The target is a polyketide cyclase from Gammaproteobacteria: MVEVHLAREFNVPAAEVWALLADFGDINWAPGIDKIEVIGGGIGMTRRLHIKGMDPIDEVLTAQDHQAMSFAYDIPRGVPMPVSNYSANAQVTALDGKRCRVDWYGRAEPEKVTDSDAAAMIQGAYEMLLQWVDDWLTARA

The starting design is a 77-residue minibinder: NKDPPLTKKDTKDVYLSIFRYISYMRRVKEYGELSEESKEDFKETLAKMRELSEKNPNSPNVAVRYLIQLLKEYEAQ

Structure prediction before any mutation:
């Protein structure tokens, strides 16, 4: 099993980042998704992501705390990396009234790749997703 | 000498190509022969992977190294 942690600071209030992340069924800030199906609501809901040339990716919300600005999810089907048993959680923390920090944590079992390579691929994916959030917020400032 | 860091676009293209490769190979294993549309999409994926490999032959980026490895394995068949 590998464990990955990535942190990024944002020059926007924590509530703005949390508003994007907290709406589990709406990830308009992530480019390249052709369709999102929402199955259920609240804890246990699935966001099913459709991307051209791929099987759907099912991401299931496993925990959410709006006061702590944190949530967790897993990917029981369609994980598009050489790993299994993937799960993740993220936390938004106010630094002050105008800035925040996001911490993203992931864990998975490597499949036919080294621990180091699996961890680096997951970290790279987190770098991309946090850059997408930043680009979305910057374009709407 | 190492290649320079990837652009944001190339980084996305590398990850998306790996995702499509893994999905295609999983579907072949599960279902056998796939539709002609799926095969054509996969040809486009392989072409993109070859392009990215040729642009970044010495990249230290792990996703690029993995993409190159997948290409080698596919072409060795």
């Amino acid at each position: 099993m590998v464990e990955v942690h990535l942190a990024r600071e944002f020059n926007v209030p924590a509530a703005e980042v949390w508003a994007l992340l907290a709406d589990f069924g709406d990830i308009n800030w992530a480019p390249g998704i052709d369709k999102i199906e929402v199955i259920g609501g609240g804890i246990g809901m699935t966001r099913r992501l459709h991307i051209k040339g791929m099987d759907p990716i099912d991401e299931v919300l496993t925990a959410q705390d709006h006061q702590a600005m944190s949530f967790a999810y897993d990917i029981p089907r369609g994980v598009p990396m050489p790993v299994s048993n993937y799960s993740a959680n993220a936390q938004v923390t106010a630094l002050d009234g105008k800035r925040c920090r996001v911490d993203w944590y992931g864990r998975a079992e490597p499949e036919k790749v080294t621990d180091s390579d699996a961890a680096a691929m997951i970290q790279g994916a987190y770098e991309m997703l946090l850059q997408w959030v930043d680009d979305w917020l910057t374009a709407r400032a | 000498n190492k290649d320079p860091p990837l652009t944001k676009k190339d980084t996305k293209d590398v990850y998306l190509s790996i995702f499509r490769y893994i999905s295609y190979m999983r579907r072949v294993k599960e279902y056998g022969e796939l539709s002609e549309e799926s095969k054509e999409d996969f040809k486009e994926t392989l072409a993109k992977m070859r392009e990215l490999s040729e642009k970044n032959p010495n990249s230290p980026n792990v996703a690029v190294r993995y993409l190159i490895q997948l290409l080698k394995e596919y072409e060795a068949q």

The site spans a target helix, which presents M121, G124, A125 and M128, and neighboring loops around M54 and P80. The binder's first helix lays Y15 and I18 against the target helix and F19 and I22 against the loops, while its third helix contributes V62 and Y66. Around this largely hydrophobic center, target K52, D55 and D135 form salt bridges with the binder. All structures and outcomes here are computed, not measured. Each mutant is made from, and compared with, the best design so far, called the incumbent.

The first mutant is D41N, in the binder's second helix, where the aspartate forms a salt bridge with target K52. It ranks higher and becomes the incumbent. The asparagine only grazes K52, so that ion pair appears dispensable, perhaps because it scarcely repays the cost of stripping water from its charges.

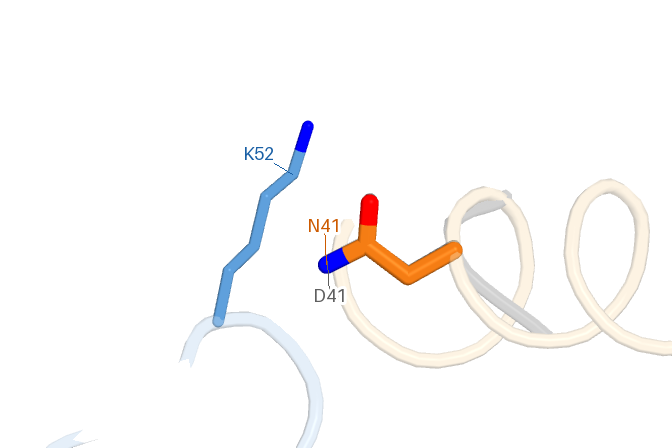
D41N beside target K52, with the old side chain in gray, the new one in orange and the target in blue. Only one of the repeated predictions is pictured each time, with dashes for its possible hydrogen bonds; the description keeps to bonds found in a majority of the models.

Y15Q+A47K replaces a tyrosine that lies across target G124, A125 and M128 and hydrogen bonds to the M121 backbone, along with an alanine outside the interface. Predicted affinity decreases sharply. Q15 keeps those packing partners but bonds to the A125 backbone instead, and K47 stays clear of the target. Loss of the broad aromatic face is the likelier cause, though the two substitutions are not separated.

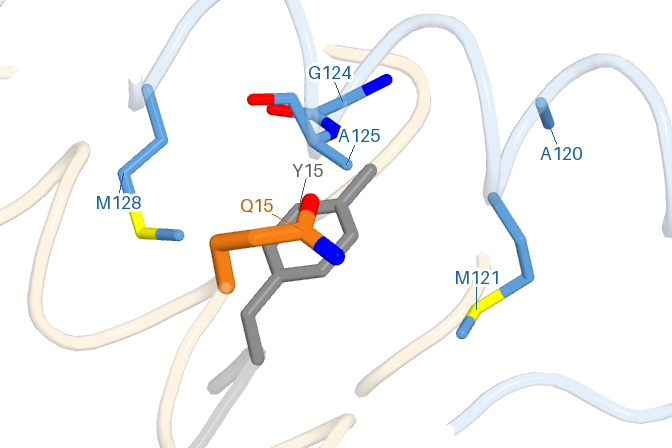
Y15Q among target A120, M121, G124, A125 and M128.

K29A shortens a first-helix lysine that has no lasting contact with the target. The substitution is computed to be unfavorable, and the lysine stays. The alanine does not engage the target either, so the contacts offer no explanation.

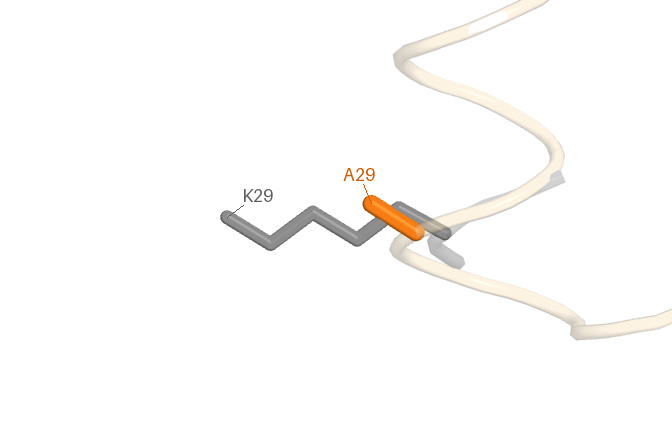
K29A, with no target residue near enough to be drawn.

In the third helix, V62W replaces a valine that rests against target D117 and A120. This mutant ranks far lower. The tryptophan cannot be placed reliably, so its contacts are unknown; an indole may simply be too large for the space.

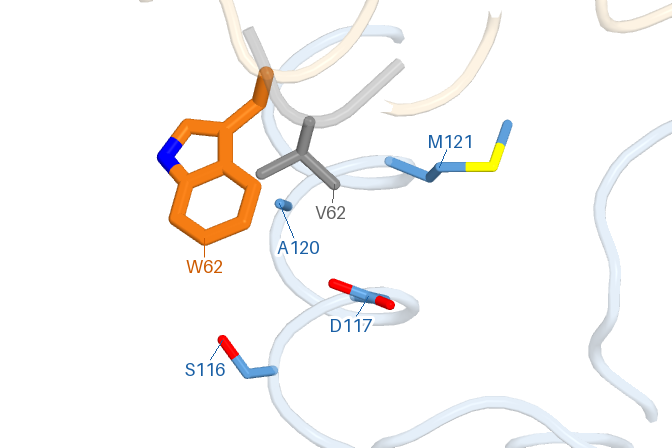
V62W with target S116, D117, A120 and M121.

Y66F removes the hydroxyl from a binder ring that sits against target P82, V113 and M121. The result is markedly inferior by the score. F66 keeps V113 and M121 but loses P82, and binder Y15 loses its hydrogen bond to the M121 backbone. The hydroxyl may help set how both rings sit around that methionine.

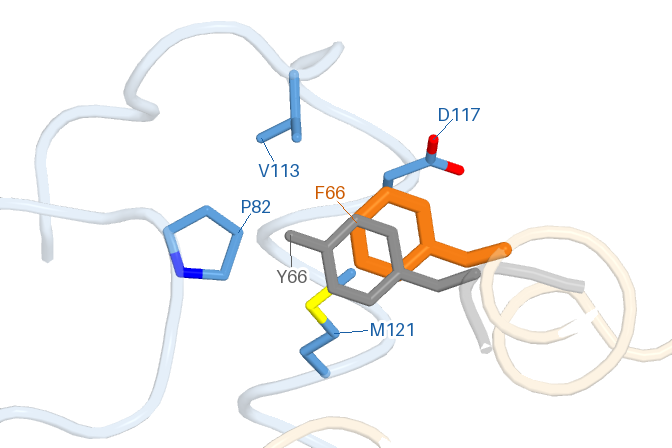
Y66F with target P82, V113, D117 and M121.

Near the start of the first helix, K8R changes a lysine that leans on target Q131 and pairs with D135. Predicted affinity increases, and R8 joins N41 in the incumbent. The arginine keeps both interactions, and binder T11 now meets target M128. Its longer reach and broader charged group may give a better fit to the carboxylate.

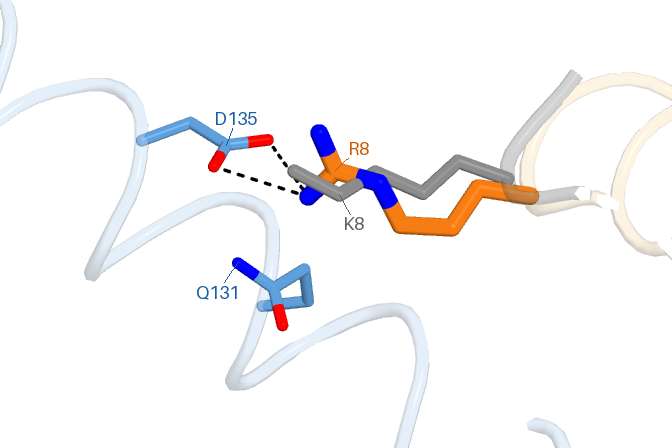
K8R facing target Q131 and D135.

R8T+K12R takes that arginine away from target Q131 and D135 and puts one at position 12, where the lysine only brushes target M128. The pair is computed to be strongly unfavorable. R12 reaches target W132, but T8 holds no stable contact. The lost salt bridge is a plausible cause, though R12 could share the responsibility.

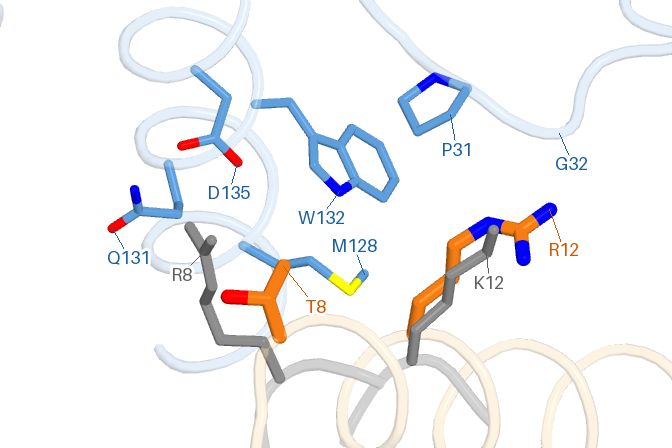
R8T+K12R with target P31, G32, M128, Q131, W132 and D135.

V62F returns to the binder valine lying on target D117 and A120. It ranks lower and is dropped. The phenylalanine keeps both partners and adds M121, a reminder that touching more of the target need not help. Taken with the larger penalty for tryptophan, this suggests that the position tolerates bulk poorly.

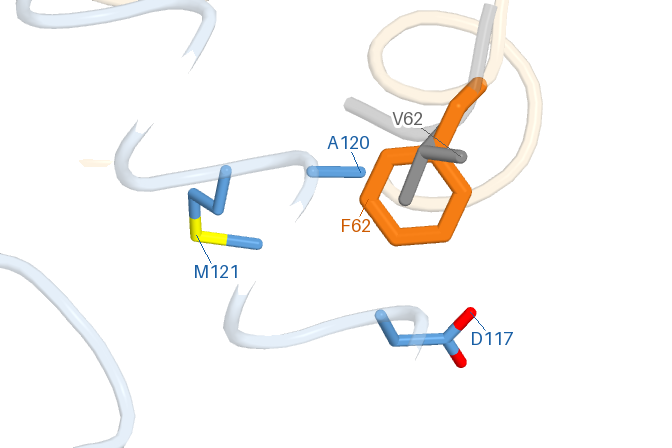
V62F against target D117, A120 and M121.

K12Y+L34V alters the lysine that skims target M128 and a binder loop leucine away from the interface. This mutant is superior by the score, and both substitutions carry forward. Y12 settles against target W132, V34 remains out of contact, and binder R27 gives up a hydrogen bond to the target G53 backbone. Aromatic packing on the tryptophan is a reasonable explanation, but neither substitution is tested alone.

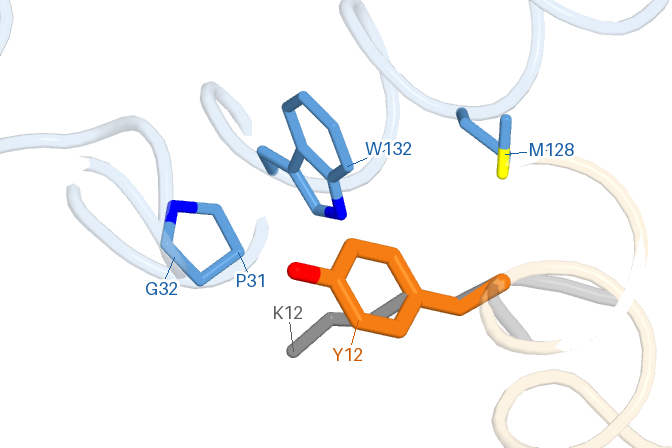
K12Y with target P31, G32, M128 and W132.

Y31K+N56F changes a first-helix residue and a loop residue of the binder, neither in steady contact with the target. The combination is computed to be favorable and becomes the incumbent. Neither new side chain engages the target. Elsewhere, binder I22 gains target P82, and a salt bridge between binder R65 and target D117 disappears. The binder may sit a little differently, but the contacts do not establish why it improves or which substitution matters.

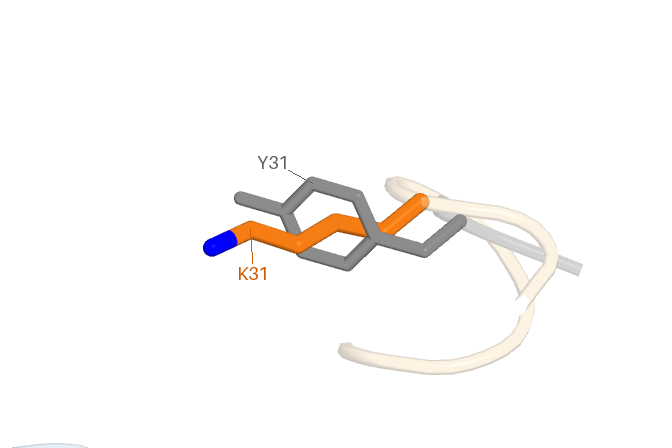
Y31K, with no target residue close enough to show.

Y12F+Y15H exchanges the tyrosine on target W132 and the tyrosine that covers target M121, G124, A125 and M128 while bonding to the M121 backbone. Predicted affinity decreases greatly. F12 still lies on W132, whereas H15 retains only G124 and M128 and lacks the hydrogen bond. That points to position 15, where a shorter ring probably cannot span the same surface, although a cost from F12 is not excluded.

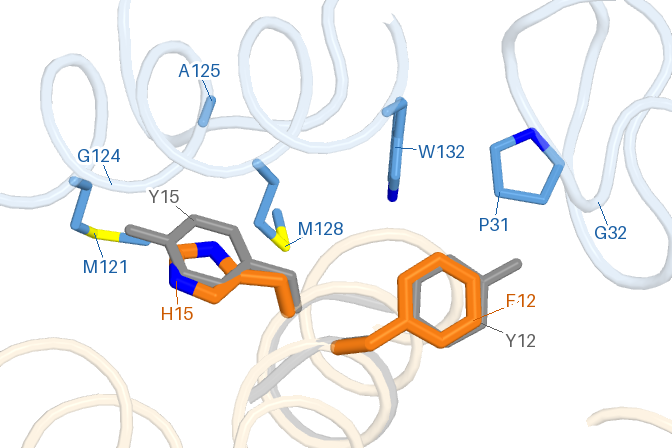
Y12F+Y15H with target P31, G32, M121, G124, A125, M128 and W132.

F19P puts proline into the first helix in place of a ring that contacts target M54, P80 and M81. The ranking is essentially unchanged, and the incumbent keeps F19. P19 still meets M54 and P80, while nearby contacts rearrange: binder I18 loses target M121, for example, and binder R26 gains a salt bridge with target D55. Proline usually strains a helix, so such gains may be offsetting the losses.

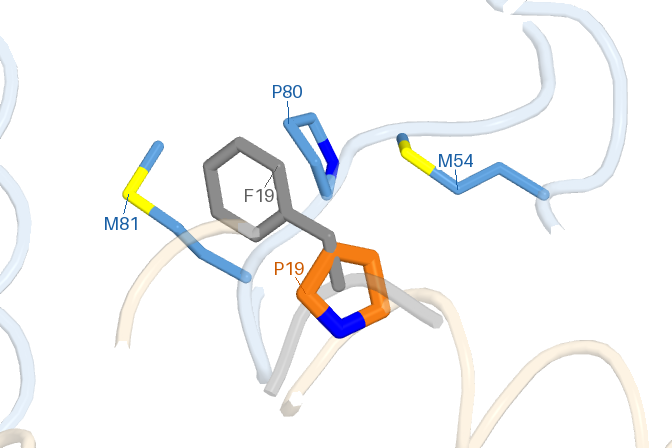
F19P beside target M54, P80 and M81.

One turn along, I22F enlarges an isoleucine nestled against target P80, M81 and P82. By the score, it is far inferior. The phenylalanine touches P82 and M121 instead; binder Y15 loses both target A125 and its bond to the M121 backbone, and binder Y66 loses target P82. The ring seems to crowd its neighbors out of position.

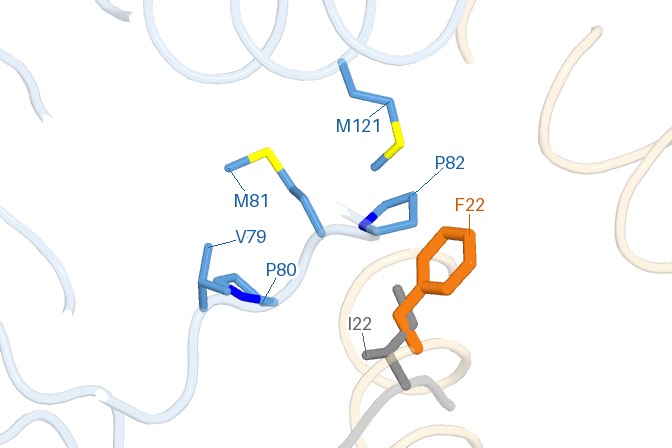
I22F with target V79, P80, M81, P82 and M121.

Y12P replaces the binder tyrosine resting on target W132. Predicted affinity decreases. The proline contacts M128 rather than W132, while binder I22 and N41 lose their contacts with target P82 and G53, respectively. This fits a useful role for the aromatic ring, though proline's effect on the helix backbone could also contribute.

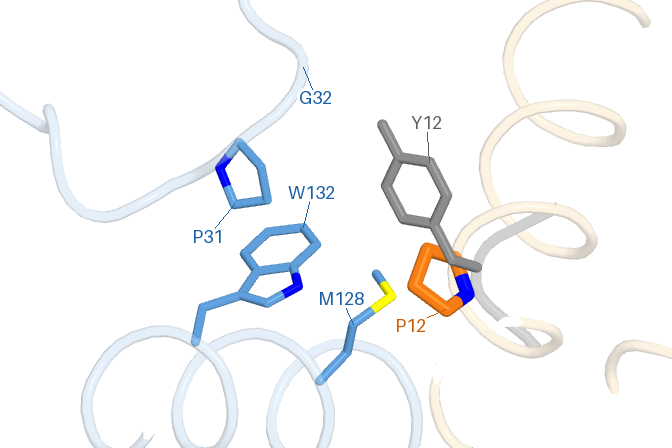
Y12P with target P31, G32, M128 and W132.

R8K+Y12L restores lysine where arginine engages target Q131 and D135, and puts leucine where tyrosine meets target W132. The mutant ranks much lower. Yet K8 keeps the salt bridge and Q131, and L12 touches both W132 and target P31, so the contacts poorly explain the size of the drop. Undoing the favorable K8R probably accounts for part, and leucine may match the indole less well than a flat ring does.

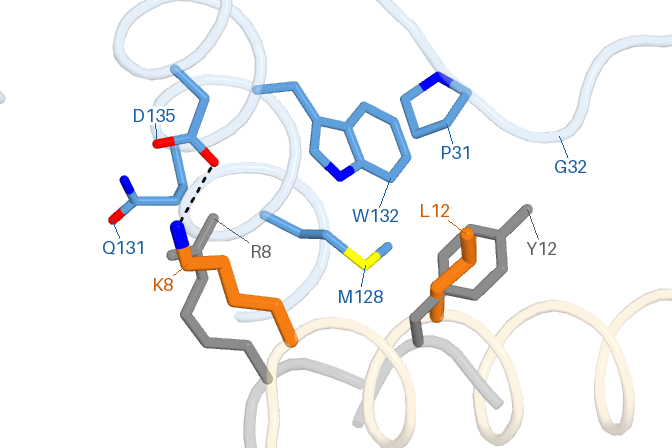
R8K+Y12L with target P31, G32, M128, Q131, W132 and D135.

R8W+Y15L replaces the arginine paired with target D135 and the tyrosine spanning the target helix from M121 to M128. Together they are computed to be highly unfavorable, and the incumbent stands. W8 lies against target E127 and Q131 with no salt bridge, and L15 touches only G124. The missing charge and the lost tyrosine contacts probably both matter, in unknown proportions.

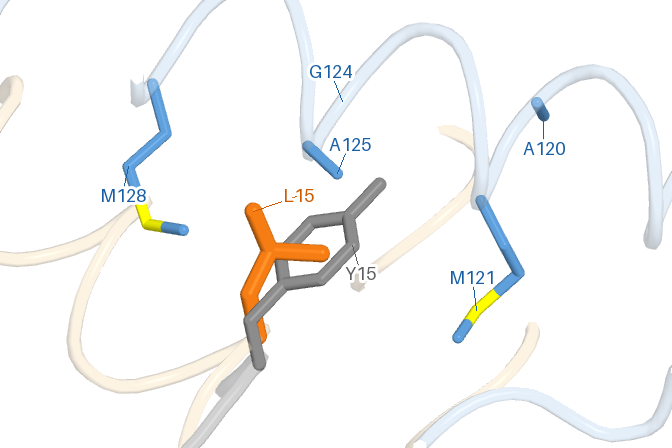
Y15L among target A120, M121, G124, A125 and M128.

The best design overall carries K8R+K12Y+Y31K+L34V+D41N+N56F. It ranks far higher than the starting design, and its interface is predicted with confidence.

Its sequence is: NKDPPLTRKDTYDVYLSIFRYISYMRRVKEKGEVSEESKENFKETLAKMRELSEKFPNSPNVAVRYLIQLLKEYEAQ

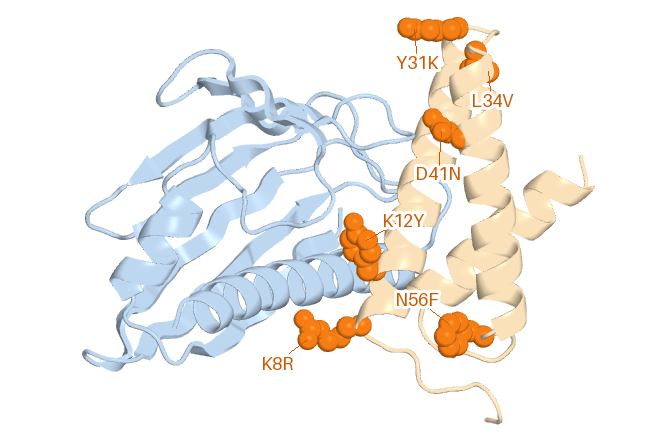
The whole final complex, with the target in pale blue, the binder in pale orange and the side chains that differ from the start as orange spheres.

Against this target, the predictions favor a closely fitted hydrophobic cluster around target M121 and the P80 to P82 loop. On the binder, that means tyrosine at 15, covering the target helix and bonding to its backbone, tyrosine with its hydroxyl at 66, and compact branched side chains at 22 and 62. Every mutant seen to lose the bond from Y15 to the M121 backbone ranks far lower, although position 15 is never changed alone. Farther along the target helix, the predictions favor arginine at binder position 8, opposite D135, and probably an aromatic ring at 12, against W132.

At the target loops, the best design retains backbone hydrogen bonds from binder R20, S23 and R26 and a salt bridge from R27, none probed by substitution. Neutral asparagine is preferred to aspartate at binder position 41, and position 19 tolerates proline without benefit. The changes to avoid, by these predictions, are aromatic bulk at 22 or 62, replacement of the tyrosines at 15 or 66, proline at 12, and probably loss of the positive charge at 8. Binder residues outside the interface also shift the ranking: the predictions favor keeping K29, and taking K31 and F56 together.